Scientist: What is the target, and where does the binder sit?

Colleague: It is an acyloxyacyl hydrolase from Planctomycetota, possibly just one domain. The site is a largely hydrophobic face of strands, bordered by loops.

Scientist: The target sequence is MIDALALMLASDVGSDPVPTPKDLEAVAAVQYGAEGSSAFTILVGGGSDLDGADYAQGIAEYSWFVAEGLGLGLYASGIGVWQPIEDAAGGGVGIDIRWHFLREETWSVYGELGCGVQFTTNEVPANTSDTNFAPWAGIGVRQQLDAGTSLMLGVQWFHQSNARTDEQNPGRDSIGAYVGLSWSL

Our starting 69-residue minibinder is NIELIKFFLKTLLAQTEIVSDNSGGDDEEVNDAIDEIKDAIDEVEENPGDLLKIVAILFEAHGASMKVI

Co-folded model of the target and the binder:
């Protein structure tokens, strides 16, 4: 199911010519992901473990491109979790990488990895822990909207784990999606 | 900047070492993951200009950490 959903979303991302000639001319002056450049990104999204728990999350990320198309970021997050027994809300911080493995003048396709920690008002999963590692991995697309602003769309696998503070650490695996904006700095 | 790449790997290492401490330090799979991430840091230092190799190292180290946390 997760693989089929990811494939279906990825197949909707084509190489169709979306930008106008004017849009292409404006973008040609600035290429997203150039080594040494920075970006600020806001993402909002959510997903489900497909077993009774859903989440919604917002992320604010500051990133540096340490090589062409390779960004390293620091982020802060807010999360809401709707789950059995007792819902939770919280926030966290983390780091990520985003590798734009297919880069064109006005769009790119990327893979991403993140790891962070989250602190919540109630335990996630219920009866486990309210402090969790929150690693994630995903794939997405970026479409430039104007000079300095890009649209981000992605799908992710999102994991929550208590770092074995309990003998059993079942954690929670969710599949989700997000939309966001990224500003070149 | 290779130092930021190493920072990501060192963060993964720190998280995995916390898991080792919570598991008593004698879990072979966790210790293998720790060794793999340490090797990844060394490999990045040895190959600072090989972008595709660095990306592969980052994905492998992330996967090694995820396998045990």
């Amino acid at each position: 199911m997760i693989d089929a959903l990811a494939l279906m979303l990825a197949s909707d991302v084509g190489s169709d010519p979306v930008p106008t000639p004017k849009d292409l001319e404006a973008v040609a002056a600035v290429q997203y992901g150039a080594e040494g450049s920075s970006a600020f990104t806001i993402l909002v999204g959510g997903g489900s473990d497909l077993d009774g728990a859903d989440y919604a999350q917002g992320i604010a990320e500051y990133s540096w491109f340490v090589a062409e198309g390779l960004g390293l970021g620091l982020y802060a997050s807010g999360i809401g979790v709707w789950q059995p027994i007792e819902d939770a809300a919280g926030g966290g911080v983390g780091i990520d990488i985003r590798w734009h493995f297919l880069r064109e003048e006005t769009w790119s396709v990327y893979g991403e990895l993140g790891c962070g920690v989250q602190f919540t008002t109630n335990e996630v999963p219920a009866n486990t822990s309210d402090t969790n590692f929150a690693p994630w991995a995903g794939i997405g697309v970026r479409q430039q909207l104007d000079a300095g602003t890009s649209l981000m769309l992605g799908v992710q696998w999102f994991h929550q784990s208590n770092a074995r503070t309990d003998e059993q650490n079942p954690g929670r695996d969710s599949i989700g999606a997000y939309v966001g904006l990224s500003w070149s700095l | 900047n290779i130092e930021l790449i190493k920072f990501f790997l060192k963060t993964l290492l720190a998280q995995t070492e916390i898991v080792s401490d919570n598991s008593g330090g004698d879990d072979e799979e966790v210790n293998d993951a720790i060794d793999e991430i340490k090797d990844a840091i060394d490999e990045v230092e040895e190959n600072p200009g090989d972008l595709l190799k660095i990306v592969a190292i980052l994905f492998e180290a992330h996967g090694a950490s995820m396998k045990v946390i």

How do they meet?

Colleague: Mainly through the binder's first and third helices and its tail. All structures and outcomes here are model predictions, plausible but untested. Each step is compared with the parent, the best design so far.

Scientist: What does L58I do?

Colleague: It ranks about level, so the parent stays. Either side chain, in the third helix, rests on the target's Ile97, suggesting that this contact tolerates both shapes.

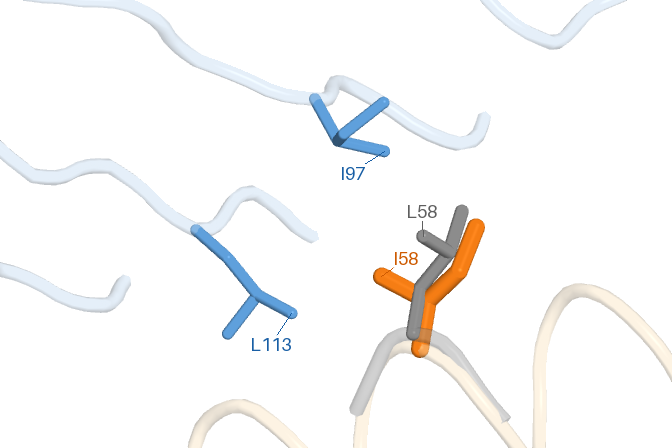
L58I beside target Ile97 and Leu113, with the old side chain gray, the new one orange and target residues blue. Only one of the repeated predictions is pictured each time, with dashes for its possible hydrogen bonds; only those that persist from model to model count as bonds in the text.

Scientist: And L12F with L51M?

Colleague: Another tie, and neither is kept. In the first helix, Phe12 trades the target's Cys115 for Ile95 and Ile97. In the third, Met51 keeps target Ala67 but leaves Leu70 and Trp99. Gains and losses may cancel.

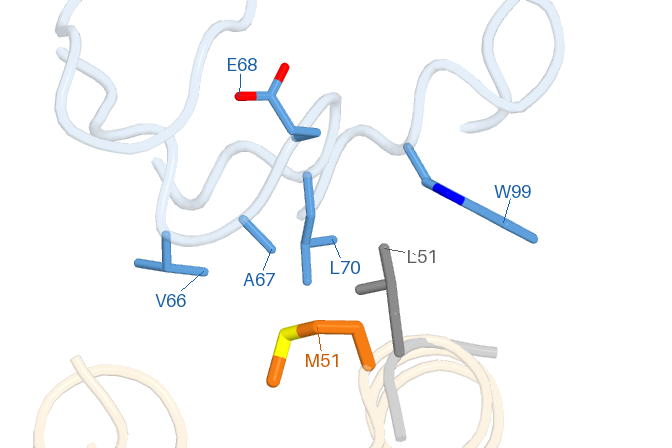
L51M near target Ala67, Leu70 and Trp99.

Scientist: What about Q15M with I69Q?

Colleague: The pair ranks higher and forms the new parent. Met15, in the first helix, keeps the target's Phe133 and adds Cys115 and Gly116, plausibly suiting that surface better than a polar amide. At the tail, Gln69 gives up target Pro135 but retains Phe133 and backbone hydrogen bonds to Ser161 and Asn169. This step cannot divide the credit.

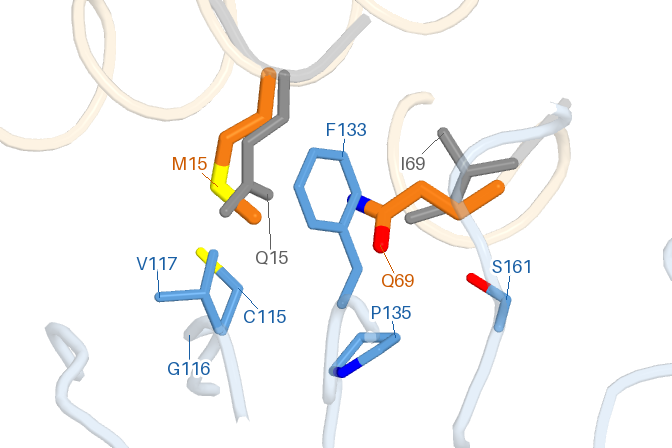
Q15M and I69Q with target Cys115, Gly116, Phe133, Pro135 and Ser161.

Scientist: Suppose we combine F8V, L12F and L51F?

Colleague: That comes out far behind in the prediction, with no reliable placement of the binder. Phe8, in the first helix, spans the target's Ile95, Asp96 and Ile97, and valine may be too short for that. The other swaps could also contribute.

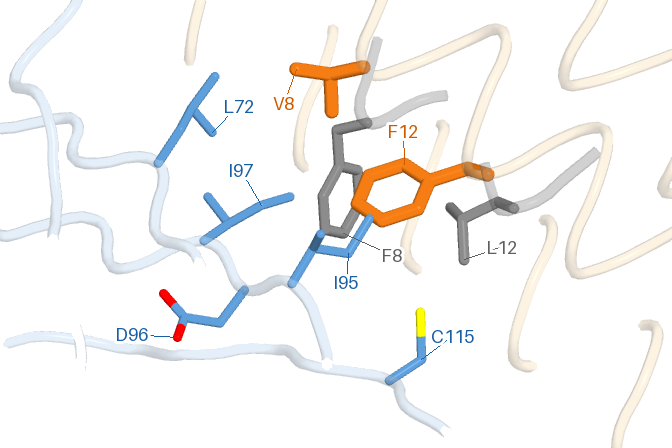
F8V and L12F overlaid on the parent's pose, near target Ile95, Ile97 and Cys115.

Scientist: How do I18T and Q69I fare together?

Colleague: They are inferior by the score. Both positions still touch the target's Phe133, and the tail's backbone bonds persist, so the contacts offer no clear explanation.

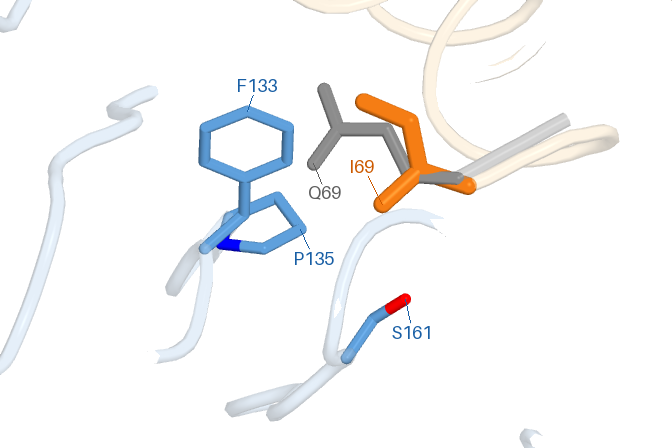
Q69I beside target Phe133, Pro135 and Ser161.

Scientist: What happens with L4V, L52I and I54W?

Colleague: The design ranks far lower, and its pose becomes uncertain. In the parent, Leu4 lies against the target's Trp64 and Val66, while Leu52 and Ile54 only graze target Trp99 and Leu70. Shortening the first contact or crowding the third helix could be responsible.

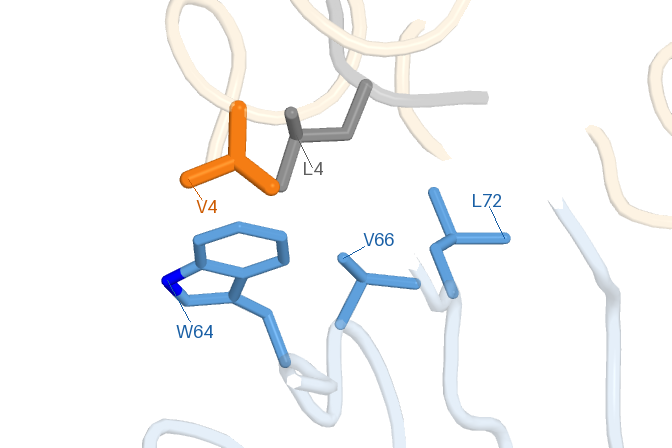
L4V near target Trp64, Val66 and Leu72.

Scientist: And the single swap H62T?

Colleague: It is predicted to stabilize the complex and is carried forward. His62, in the third helix, touches the target's Leu113 and hydrogen-bonds to the Gly114 backbone. Threonine keeps only Leu113, while the binder's Phe59 gains target Glu112. Perhaps the smaller side chain lets the helix settle, outweighing the lost bond.

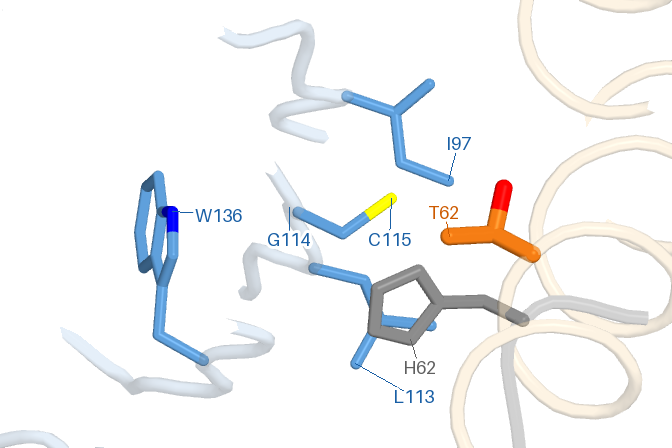
H62T with target Leu113, Gly114 and Cys115.

Scientist: What do N22L and S23H give?

Colleague: A design that ranks lower. In the first helix, Leu22 loses asparagine's hydrogen bond to the target's Ala163 backbone, though His23 supplies one. Target Arg164 loses its salt bridge to binder Asp27, its bond to the Val68 backbone and its packing with positions 19 and 22, which may explain the decline.

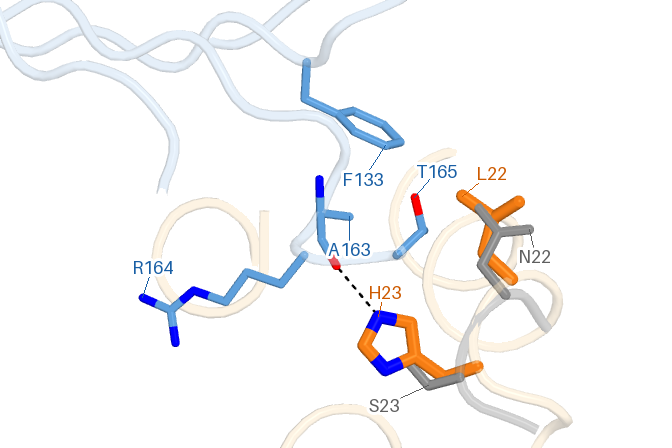
N22L and S23H near target Ala163, Arg164 and Thr165.

Scientist: What about Q69I alone?

Colleague: It is predicted to destabilize the complex. Isoleucine adds the target's Pro135, but the backbone bond to Asn169 disappears and binder Met15 leaves target Gly116. Isoleucine retains that bond in some earlier designs, so its loss is probably only part of the reason.

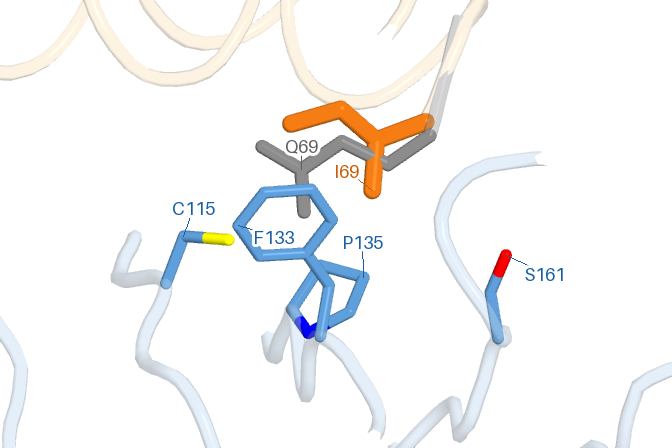
Q69I with target Cys115, Phe133, Pro135 and Ser161.

Scientist: How does F59L do?

Colleague: It is far inferior by the score, and the model cannot place the binder confidently. From the third helix, Phe59 covers the target's Ile97, Trp99 and Gly111 through Leu113. Leucine is hydrophobic too, so the ring's breadth and flatness probably matter.

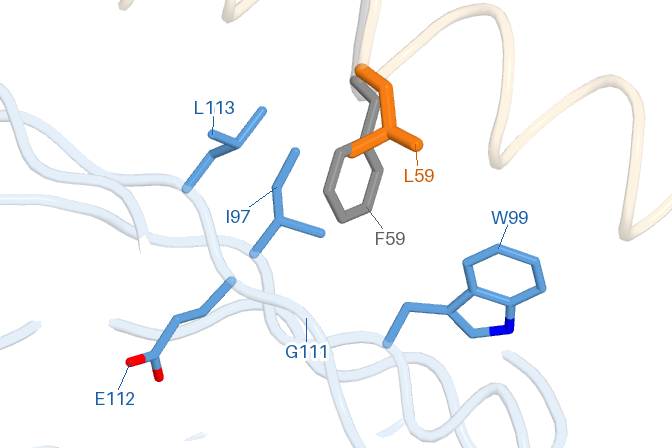
F59L among target Ile97, Trp99, Gly111 and Leu113.

Scientist: And L51P?

Colleague: Proline comes out ahead in the prediction and joins the parent. It gives up leucine's packing on the target's Leu70 and Trp99 and merely brushes Ala67, so contacts don't explain the gain. Proline often suits the start of a helix, and may steady the third one.

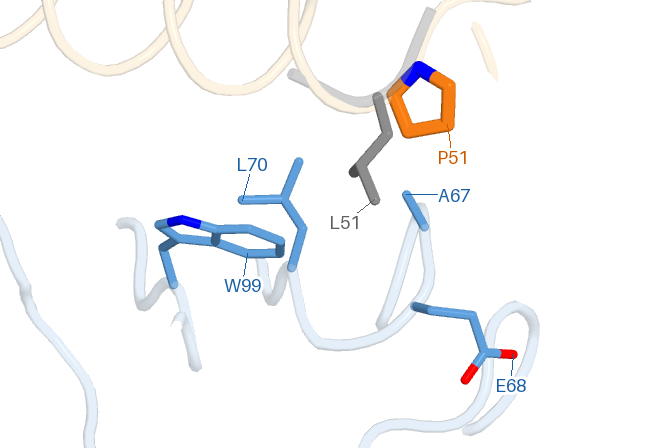
L51P near target Ala67, Leu70 and Trp99.

Scientist: What comes of V19T, L52P and M66S?

Colleague: Together they rank far lower. Thr19 keeps only the target's Arg164, and Pro52 loses Trp99. Met66, late in the third helix, fills the space by target Leu113, Pro135, Trp136 and Trp157, whereas serine hardly reaches the surface. Lost hydrophobic packing is a likely cause, though no single swap can be blamed.

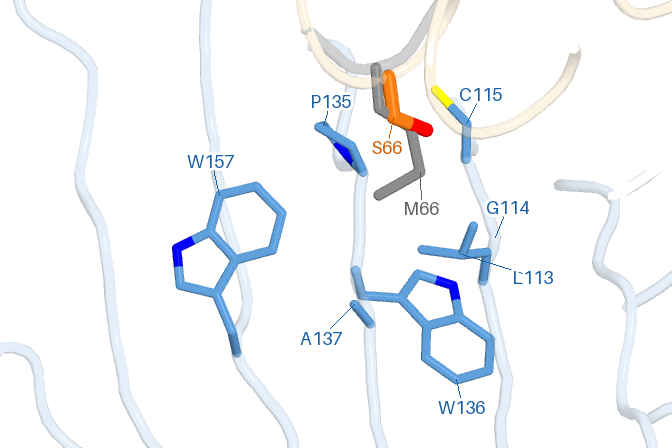
M66S with target Leu113, Pro135, Trp136 and Trp157.

Scientist: How does Q69I behave in this parent?

Colleague: It falls far behind in the prediction. Again it gains the target's Pro135 while the Asn169 bond and binder Met15's contact with Gly116 go. Glutamine seems to suit the tail better, though the contacts don't explain the larger penalty.

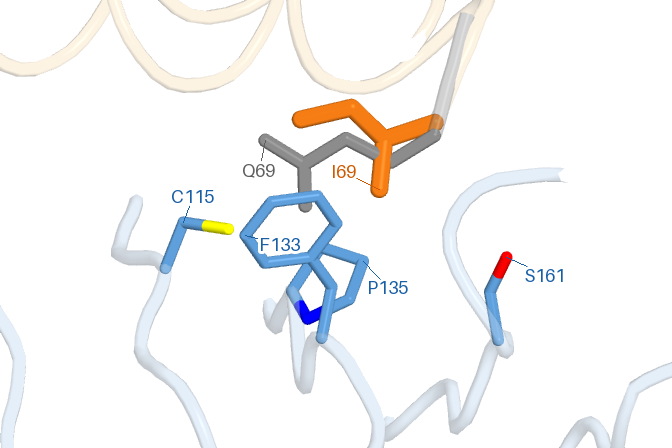
Q69I beside target Cys115, Phe133, Pro135 and Ser161.

Scientist: What about F7L, N22Y and G63M?

Colleague: That combination is superior by the score and becomes the parent. Tyr22 trades asparagine's hydrogen bond for packing on the target's Phe133 and Ala163. Met63, in the third helix, rests on target Leu113, which glycine scarcely reaches. Position 7 has no consistent target contact either way. The added packing may outweigh several lost Arg164 contacts, but no swap is isolated.

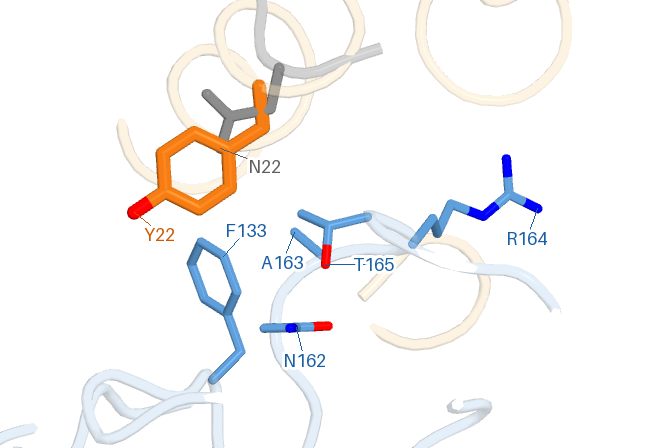
N22Y near target Phe133, Ala163 and Arg164.

Scientist: And V19T by itself?

Colleague: It ranks lower. Val19, in the first helix, nestles against the target's Phe133 and Ala163, while threonine touches Arg164 instead. Binder Met66 also loses target Cys115. A hydroxyl seems a poor replacement for a methyl on this nonpolar patch.

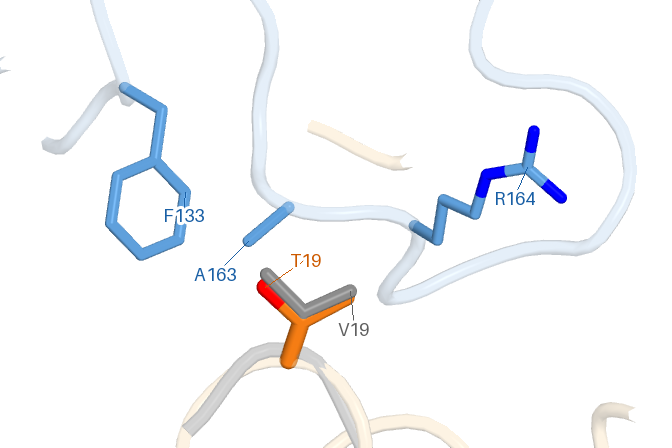
V19T with target Phe133, Ala163 and Arg164.

Scientist: Which design is best overall?

Colleague: The one carrying F7L, Q15M, N22Y, L51P, H62T, G63M and I69Q. It ranks far higher than the start, with a confidently predicted interface.

Its sequence is NIELIKLFLKTLLAMTEIVSDYSGGDDEEVNDAIDEIKDAIDEVEENPGDPLKIVAILFEATMASMKVQ

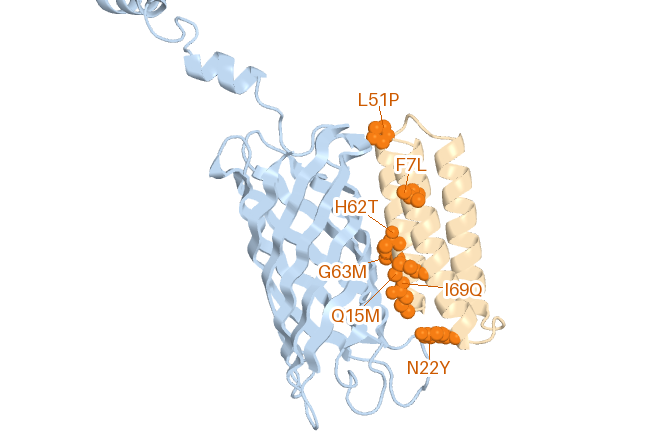
The final complex, with the target pale blue, the binder pale orange and side chains that differ from the start as orange spheres.

Scientist: So what does this target want from a binder?

Colleague: The predictions favor broad hydrophobic coverage. The clearest single-swap evidence supports aromatic Phe59 over the target's Ile97, Trp99 and Leu113, nonpolar Val19 against target Phe133, compact Thr62, Pro51 and polar Gln69, whose backbone bonds to target Ser161.

Evidence from combined swaps is less certain, but favors keeping large binder side chains: Leu4 by the target's Trp64, Phe8 by Ile95 and Ile97, Met15 by Cys115, Tyr22 by Phe133, Met63 by Leu113, and Met66 by Pro135 and Trp157.

The predictions argue against shrinking Phe59, making position 19 polar or returning isoleucine to 69, and more tentatively against small residues at 4, 8 and 66.